Substitutions in a minibinder against hydrogenase expression protein HupH

The starting design was a 66-residue helical minibinder that lay against HupH, a hydrogenase expression protein from Pseudomonadota, using its second and third helices. All structures and binding effects described here were inferred by computation rather than observed.

Target sequence: MSDSGVDALRSCLDIPVIGPGQTSMLCAMMMGNKFSIITMWKSWFHLYDKNIKNLGIKDKVASIRSINVKPDNQSLLAGKEEEIFPLLLKAAQSAVENDGADVIILGSTTMHQSHAYLTKNLNVPVINPGPLTYKMAETMIDAGLAHSKNAYPGSPVPKYDLFGAMMDAARKADR

Starting design: SELEKFLEKIRESTKDNPILRLELLVFLYLKTKDEEDRRQIYRQIIKAIIDVSDFEEQIEYLLENN

In silico complex, binder last:
Amino acid sequence: MSDSGVDALRSCLDIPVIGPGQTSMLCAMMMGNKFSIITMWKSWFHLYDKNIKNLGIKDKVASIRSINVKPDNQSLLAGKEEEIFPLLLKAAQSAVENDGADVIILGSTTMHQSHAYLTKNLNVPVINPGPLTYKMAETMIDAGLAHSKNAYPGSPVPKYDLFGAMMDAARKADR
Amino acid sequence: SELEKFLEKIRESTKDNPILRLELLVFLYLKTKDEEDRRQIYRQIIKAIIDVSDFEEQIEYLLENN
Repeated sequence: MSDSGVDALRSCLDIPVIGPGQTSMLCAMMMGNKFSIITMWKSWFHLYDKNIKNLGIKDKVASIRSINVKPDNQSLLAGKEEEIFPLLLKAAQSAVENDGADVIILGSTTMHQSHAYLTKNLNVPVINPGPLTYKMAETMIDAGLAHSKNAYPGSPVPKYDLFGAMMDAARKADR
Repeated sequence: SELEKFLEKIRESTKDNPILRLELLVFLYLKTKDEEDRRQIYRQIIKAIIDVSDFEEQIEYLLENN
């Protein structure tokens, strides 16, 4: 959800490059007035805060809520949905009722399995960042959109420098 | 198609390294001239960007526990 590497790719490619963090937040502002992010783990909050600051949209964020269940990929995928989905629903309901959210964003693309459950049990839009990003990318290229060369100047540097920048971003996360 | 088979080989060989997968896909895109093939590779690039996001979340979790 931090969209690491997207800016570098926009400077090197002639096609739309978008990530799930920015895409979901911008879409939420088209679907409603204030959004909340519902996530699994509170340590991921700084990934969202980075995008919120960069977009200048703090006033559009109602809250960021976590159920603080360890993101165990094997356990989460291995049928703990019945335990986890009600916790996500409770957090989302509280965001709507107490925080003023009228749109819910799932805080990780790995939470995609909860989307149908939350959509069925809530009366506000629920954004699934992965599928949305994929569909939006298709729409942007079909609409003939390209990134501004003023915002993302083309680099005369070989593509290996792009790779180096992306590896540095990953190494920072590894620290 | 031959492209689809090659893309599957890239996915299998980089299953645990989405950053490397993204690099290979970008390299392949820049070398490909056929527009239909470029569109197929583009779809894989967007999916790989999403997978890098998931990978970063895993790294952030691990860093907190160290």

The binder's second helix covered target Leu9, Leu13 and Phe163. Its third helix began with salt bridges to target Asp14, Glu138 and Asp142, ran along target Tyr134 and Ala137, and ended in a largely polar stretch near target Ser108 and Trp44. Each variant was built on, and compared with, the working design, the best one up to that point.

Leu22→Phe, Arg39→Ile, Tyr42→Ile and Ser53→Val together were predicted to destabilize the complex severely. No reliable binding arrangement emerged, so the new contacts could not be read. Arg39 had paired with target Glu138 and Asp142, and Tyr42 and Ser53 had hydrogen-bonded to the target backbone. The replacement side chains could do neither, a plausible cost.

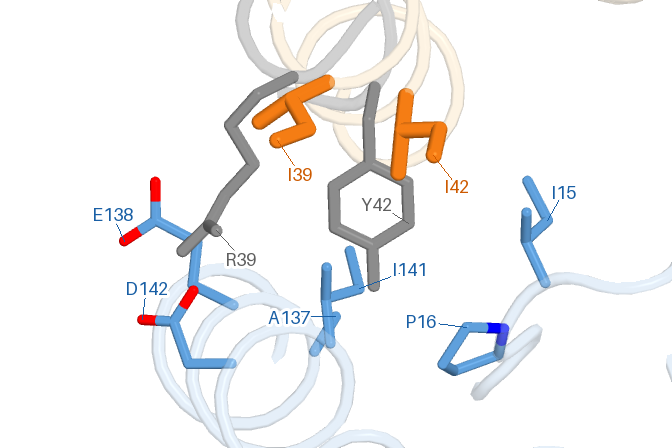
Tyr42→Ile and Arg39→Ile near target Ile15, Glu138 and Asp142, with old side chains gray, new ones orange and target residues blue. In every panel, a dashed line is a polar contact in that particular model; the text counts only contacts that most of the models share.

With Glu23→Leu and Tyr42→Phe, computed binding went up. Glu23 had touched target Phe163, whereas leucine also reached Met166 and Met167, a greasy patch that probably suits an uncharged side chain. Phe42 gave up the tyrosine's hydrogen bonds but kept its ring against target Ile15, Ala137 and Ile141 and rested on Pro16. Both substitutions entered the working design.

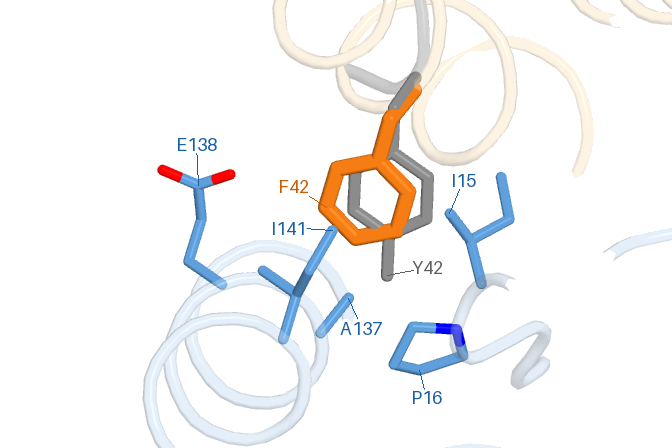
Tyr42→Phe among target Ile15, Pro16, Ala137 and Ile141.

The variant with Leu22→Ala and Asp54→Trp came out behind in the prediction. Alanine no longer reached target Leu9, and tryptophan exchanged a hydrogen bond to target Thr109 for contact with Gln74. The binder's hold on target Met167 and Ala170 also slipped, so the added bulk apparently did not repay the losses.

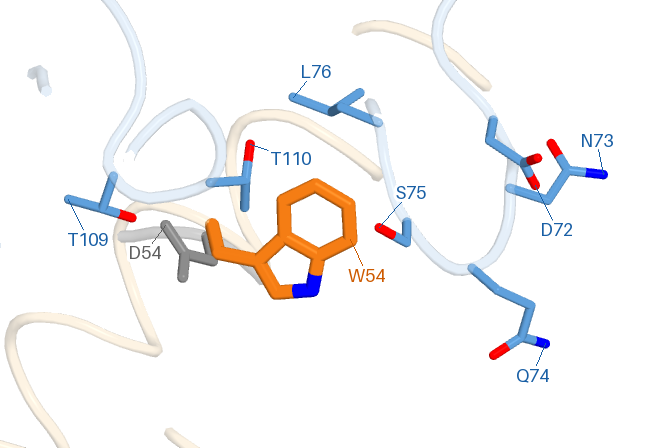
Asp54→Trp beside target Gln74, Thr109 and Thr110.

Ile19→Val, Leu20→Ile, Tyr29→Phe and Glu60→Ile raised predicted affinity, and all were carried forward. Glu60 had hydrogen-bonded to target His46, while isoleucine nestled against Ser43, Trp44, His46 and Leu47. That nonpolar coverage may explain the gain, since the other changes removed contacts. Binder positions 19 and 20 withdrew from target Met166, Met167 and Ala170, and Phe29 lost the hydrogen bond to target Asp14 while staying on Leu13 and Ile15.

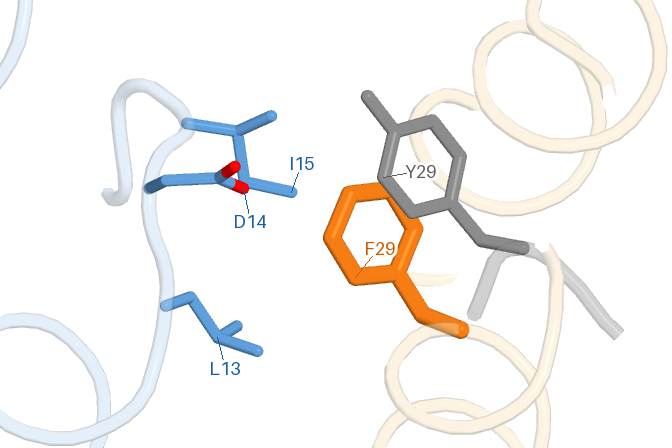
Tyr29→Phe next to target Leu13, Asp14 and Ile15.

Computed binding went down with Phe42→His and Leu62→Glu. Histidine regained a hydrogen bond to the backbone of target Pro16, but put a smaller, more polar ring between target Ile15 and Ile141, where hydrophobic surface may matter more. Binder position 62 had no lasting target contact in either form, though an effect on the binder's own fold could not be excluded.

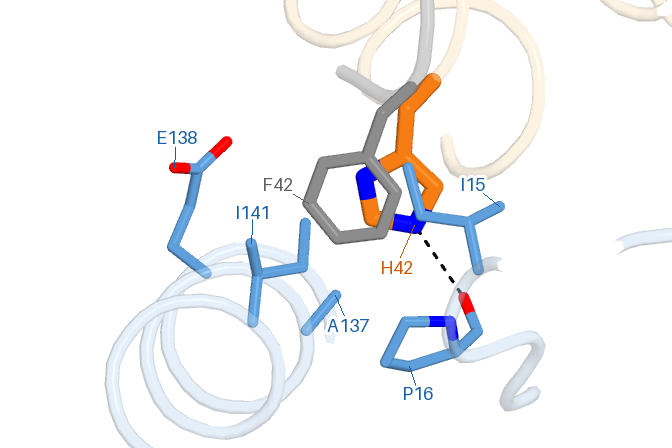
Phe42→His among target Ile15, Pro16, Ala137 and Ile141.

Combining Lys9→Arg, Leu22→Gln, Leu30→Tyr and Glu56→Asp made predicted affinity fall sharply. Tyr30 left target Leu13 for Tyr160, Gln22 set a polar amide against target Leu9, and binder Val26 lost that same leucine. Poorer coverage of these leucines was a likely cause. Asp56 kept the hydrogen bonds to target Ser2 and Ser4 but lost Leu47, and binder Arg9 only grazed the target.

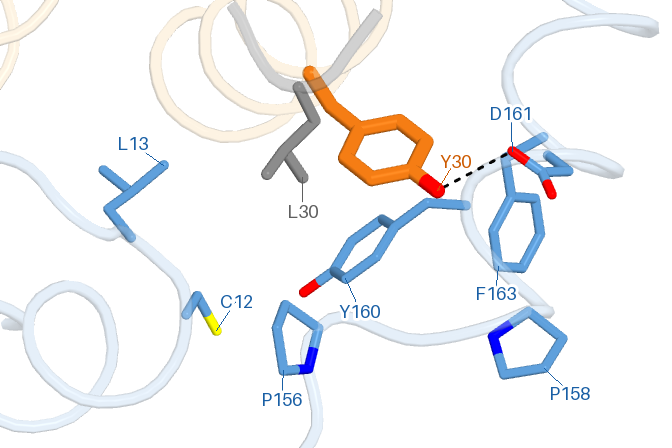
Leu30→Tyr near target Leu13 and Tyr160.

Glu57→Leu with Ile60→Glu left computed binding essentially unchanged, and the working design stayed as it was. Leu57 still lay against target Trp44 and Ser108 but lost the hydrogen bond to that serine, which binder Asp54 picked up. Glu60 traded the isoleucine's broad contact for a hydrogen bond to target His46. A benefit at position 57 may have offset a cost at 60, or both may have mattered little.

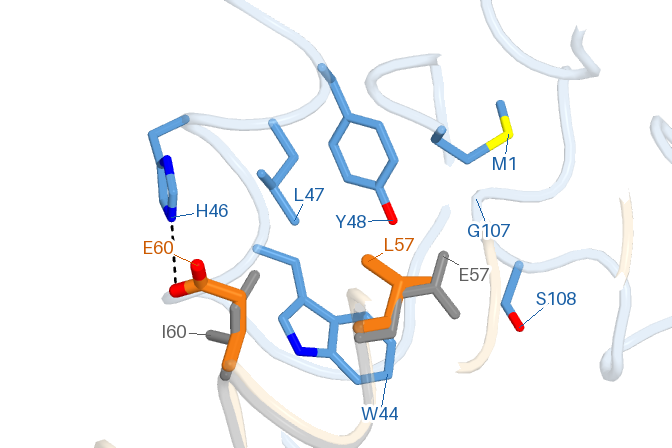
Glu57→Leu and Ile60→Glu near target Trp44, His46, Leu47 and Ser108.

A variant carrying Ser53→Phe, Glu57→Ile, Gln58→His and Tyr61→Asp finished far behind in the prediction. Phe53 spread over target Met1, Pro20, Ser108 and Thr109 but lost the serine's backbone hydrogen bond, and Ile57 retained only contact with target Trp44. Asp61 hydrogen-bonded to that tryptophan while giving up the tyrosine's contacts with target Trp41 and Lys70. His58, like the glutamine, scarcely met the target. Binder Glu56 also lost its hydrogen bonds, suggesting that this end of the helix sat less well.

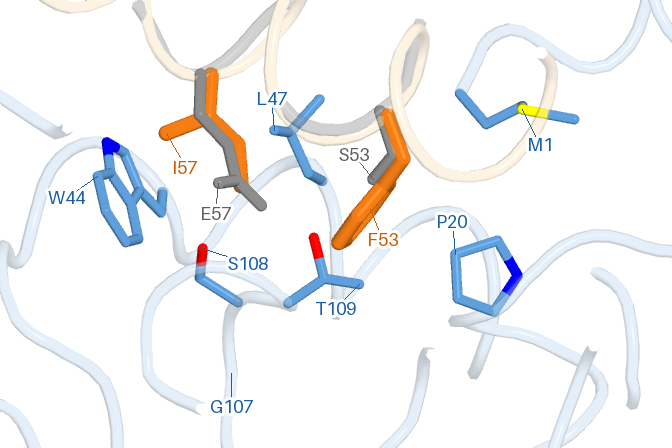
Glu57→Ile and Ser53→Phe near target Met1, Pro20, Trp44 and Ser108.

Ile50→Leu and Glu57→Tyr were predicted to destabilize the complex strongly. Tyrosine reached further than glutamate, touching target Met1 and Leu47 and hydrogen-bonding to Tyr48 and the Gly107 backbone. Leu50 shifted from target Thr109 to Pro20, and binder Ile46 lost target Thr133. The contacts did not readily explain so large a drop, although a rigid ring might have displaced the helix.

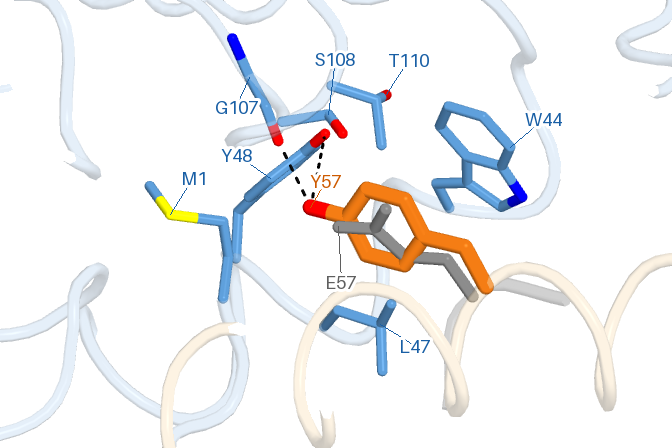
Glu57→Tyr among target Met1, Trp44, Tyr48 and Gly107.

Predicted affinity fell steeply with Arg38→Glu, Ser53→Gly, Glu57→Asp and Glu64→Asp. The charge reversal removed the salt bridge to target Asp14 and probably introduced repulsion. Glycine lost the hydrogen bond to target Met1 and tends to loosen helices. Both aspartates kept their predecessors' hydrogen bonds, making positions 38 and 53 the likelier sources of harm.

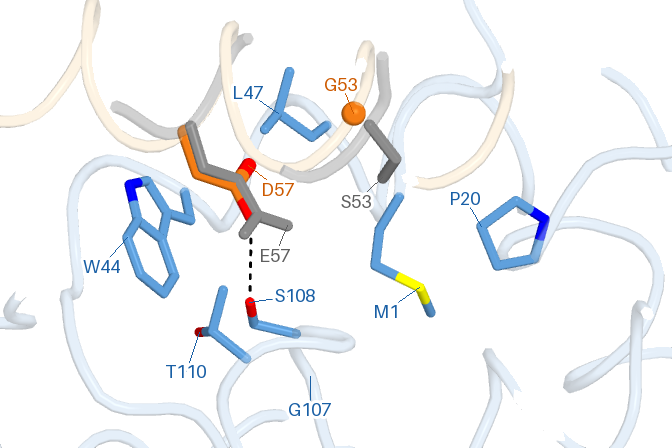
Glu57→Asp and Ser53→Gly near target Met1, Trp44 and Ser108.

Phe29→His, Asp54→Tyr, Glu56→Trp and Glu57→Asp brought computed binding down. His29 no longer covered target Leu13. The large rings at binder positions 54 and 56 forfeited hydrogen bonds to target Thr109, Ser2 and Ser4 without finding new partners, and Asp57 left target Ser108 for the Met1 backbone. These small hydroxyl-bearing target residues seemed better served by carboxylates than by aromatic bulk.

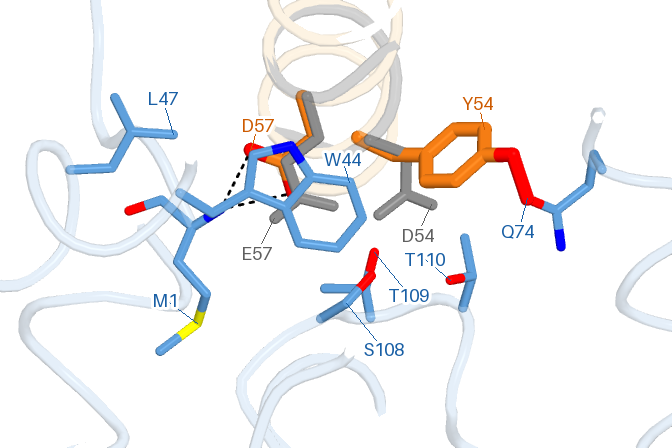
Glu57→Asp and Asp54→Tyr near target Met1, Ser108, Thr109 and Thr110.

The pairing of Lys47→Leu and Glu57→Met was predicted to stabilize the complex and became the working design. Methionine lost the hydrogen bond to target Ser108 but kept the backbone bond to Trp44 and added contact with target Met1 and Leu47. Its flexible, nonpolar chain plausibly fitted this partly hydrophobic recess. The binder's new Leu47 lay against target Tyr134 as lysine had, without the charge, and binder Asp54 gained a bond to the target Thr109 backbone. Either substitution could have supplied the benefit.

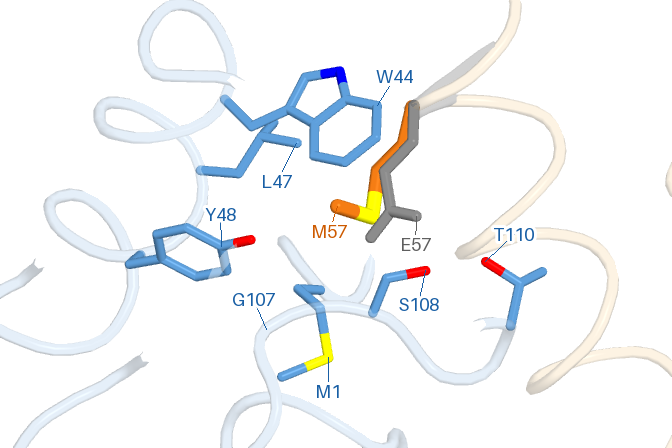
Glu57→Met among target Met1, Trp44, Leu47 and Ser108.

With Phe29→Lys and Ile60→Glu, the design came out far behind in the prediction. Lysine formed a salt bridge with target Asp14 but uncovered Leu13, and Glu60 only brushed target Trp44 and His46. Both changes swapped nonpolar contact for charge. Since Ile60→Glu had earlier been part of a neutral variant, Lys29 may have been the costlier one, though the backgrounds differed.

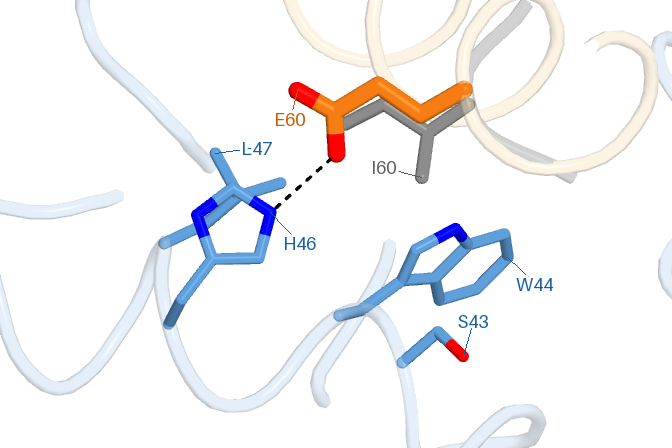
Ile60→Glu beside target Trp44, His46 and Leu47.

Leu23→Pro, Phe29→Tyr, Ile49→Met and Asn65→Gln lowered predicted affinity. Tyr29 recovered its hydrogen bond to target Asp14, Met49 extended from target Leu9 to Val6 and Val17, and position 65 remained marginal. Pro23 still touched target Met166, but proline disrupts helical hydrogen bonding. A distorted second helix would fit the shift of binder Val26 from target Leu9 toward Phe163.

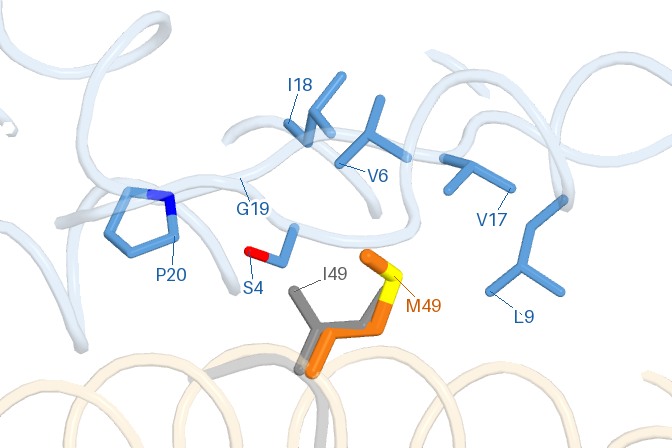
Ile49→Met near target Val6, Leu9 and Val17.

Computed binding declined with Leu23→Val and Val26→Tyr. Valine met target Phe163 and Met167 instead of Met166. Tyr26 reached target Cys12 but left Leu9, and binder Leu30 lost target Leu13, suggesting that the larger ring crowded its neighbour off the surface.

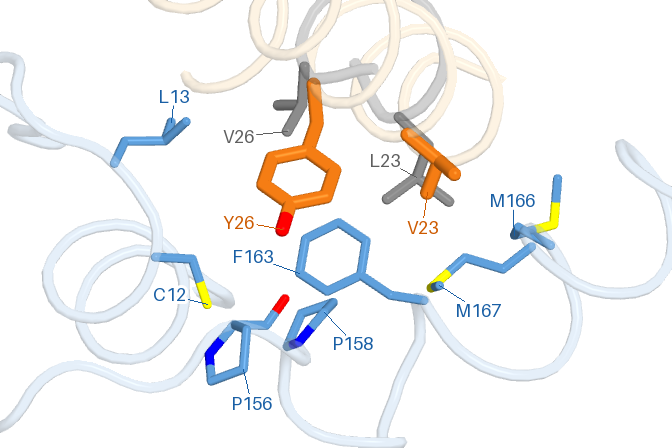
Val26→Tyr and Leu23→Val near target Cys12, Leu13, Phe163 and Met167.

Val26→Trp and Ile49→Leu were predicted to destabilize the complex greatly. Tryptophan kept target Leu9 and Leu13 and added Cys12 and Lys159, while Leu49 stayed on target Leu9 and binder Ile46 lost target Thr133. The contacts alone did not account for the size of the fall, though the ring may have been too large for the space valine filled.

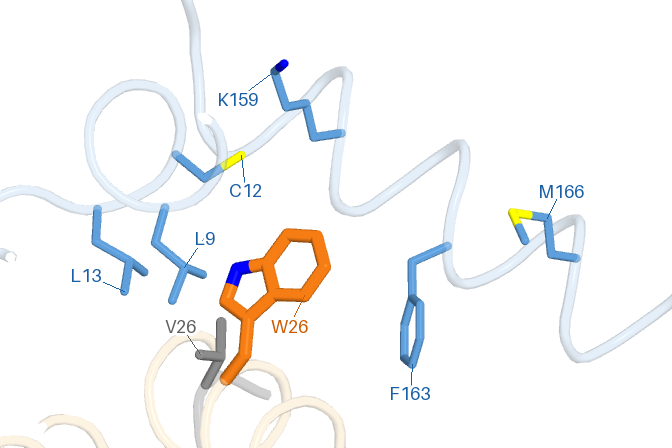
Val26→Trp among target Leu9, Cys12, Leu13 and Lys159.

The best design overall was the variant that introduced Lys47→Leu and Glu57→Met. It also carried Ile19→Val, Leu20→Ile, Glu23→Leu, Tyr29→Phe, Tyr42→Phe and Glu60→Ile. It came out far ahead of the start in the prediction, with a confidently modelled interface.

Final design: SELEKFLEKIRESTKDNPVIRLLLLVFLFLKTKDEEDRRQIFRQIILAIIDVSDFEMQIIYLLENN

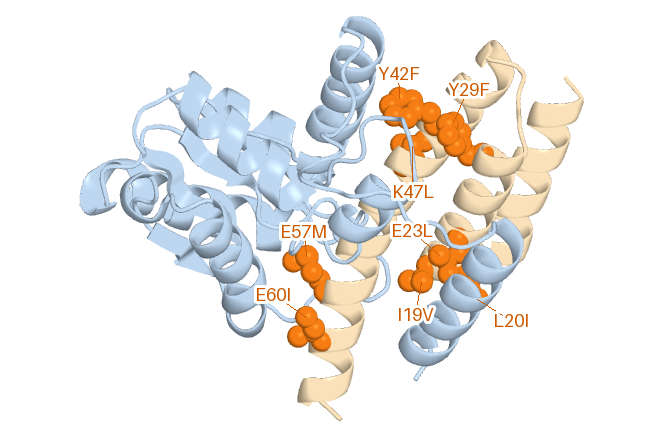
The whole final complex, with the target pale blue, the binder pale orange and side chains that differ from the start as orange spheres.

The predictions favored a binder that covered the target's hydrophobic patches with closely fitting nonpolar side chains. Binder Leu22, Val26, Phe29, Leu30 and Ile49 shared target Leu9, Leu13 and Ile15, with Leu23 on target Met166. Phe42, Ile46, Leu47 and Ile50 lined the target helix from Gly130 to Ile141. Flexible Met57 and branched Ile60 occupied the region around target Trp44 and Leu47, while Tyr61 covered target Trp41 and Pro71.

The favored designs also kept polar anchors: Arg38 for target Asp14, Arg39 and Arg43 for the acidic patch at target Glu138 and Asp142, and Ser53, Asp54 and Glu56 for the target's N-terminus and Thr109. Because substitutions always came in groups, each preference remains an inference. The predictions argued against large rings at binder positions 26, 53, 54, 56 and 57, histidine or lysine in place of the interface phenylalanines, proline or glycine within the binding helices, and loss of the arginine salt bridges. Extra contacts or a new hydrogen bond did not by themselves mean better predicted binding.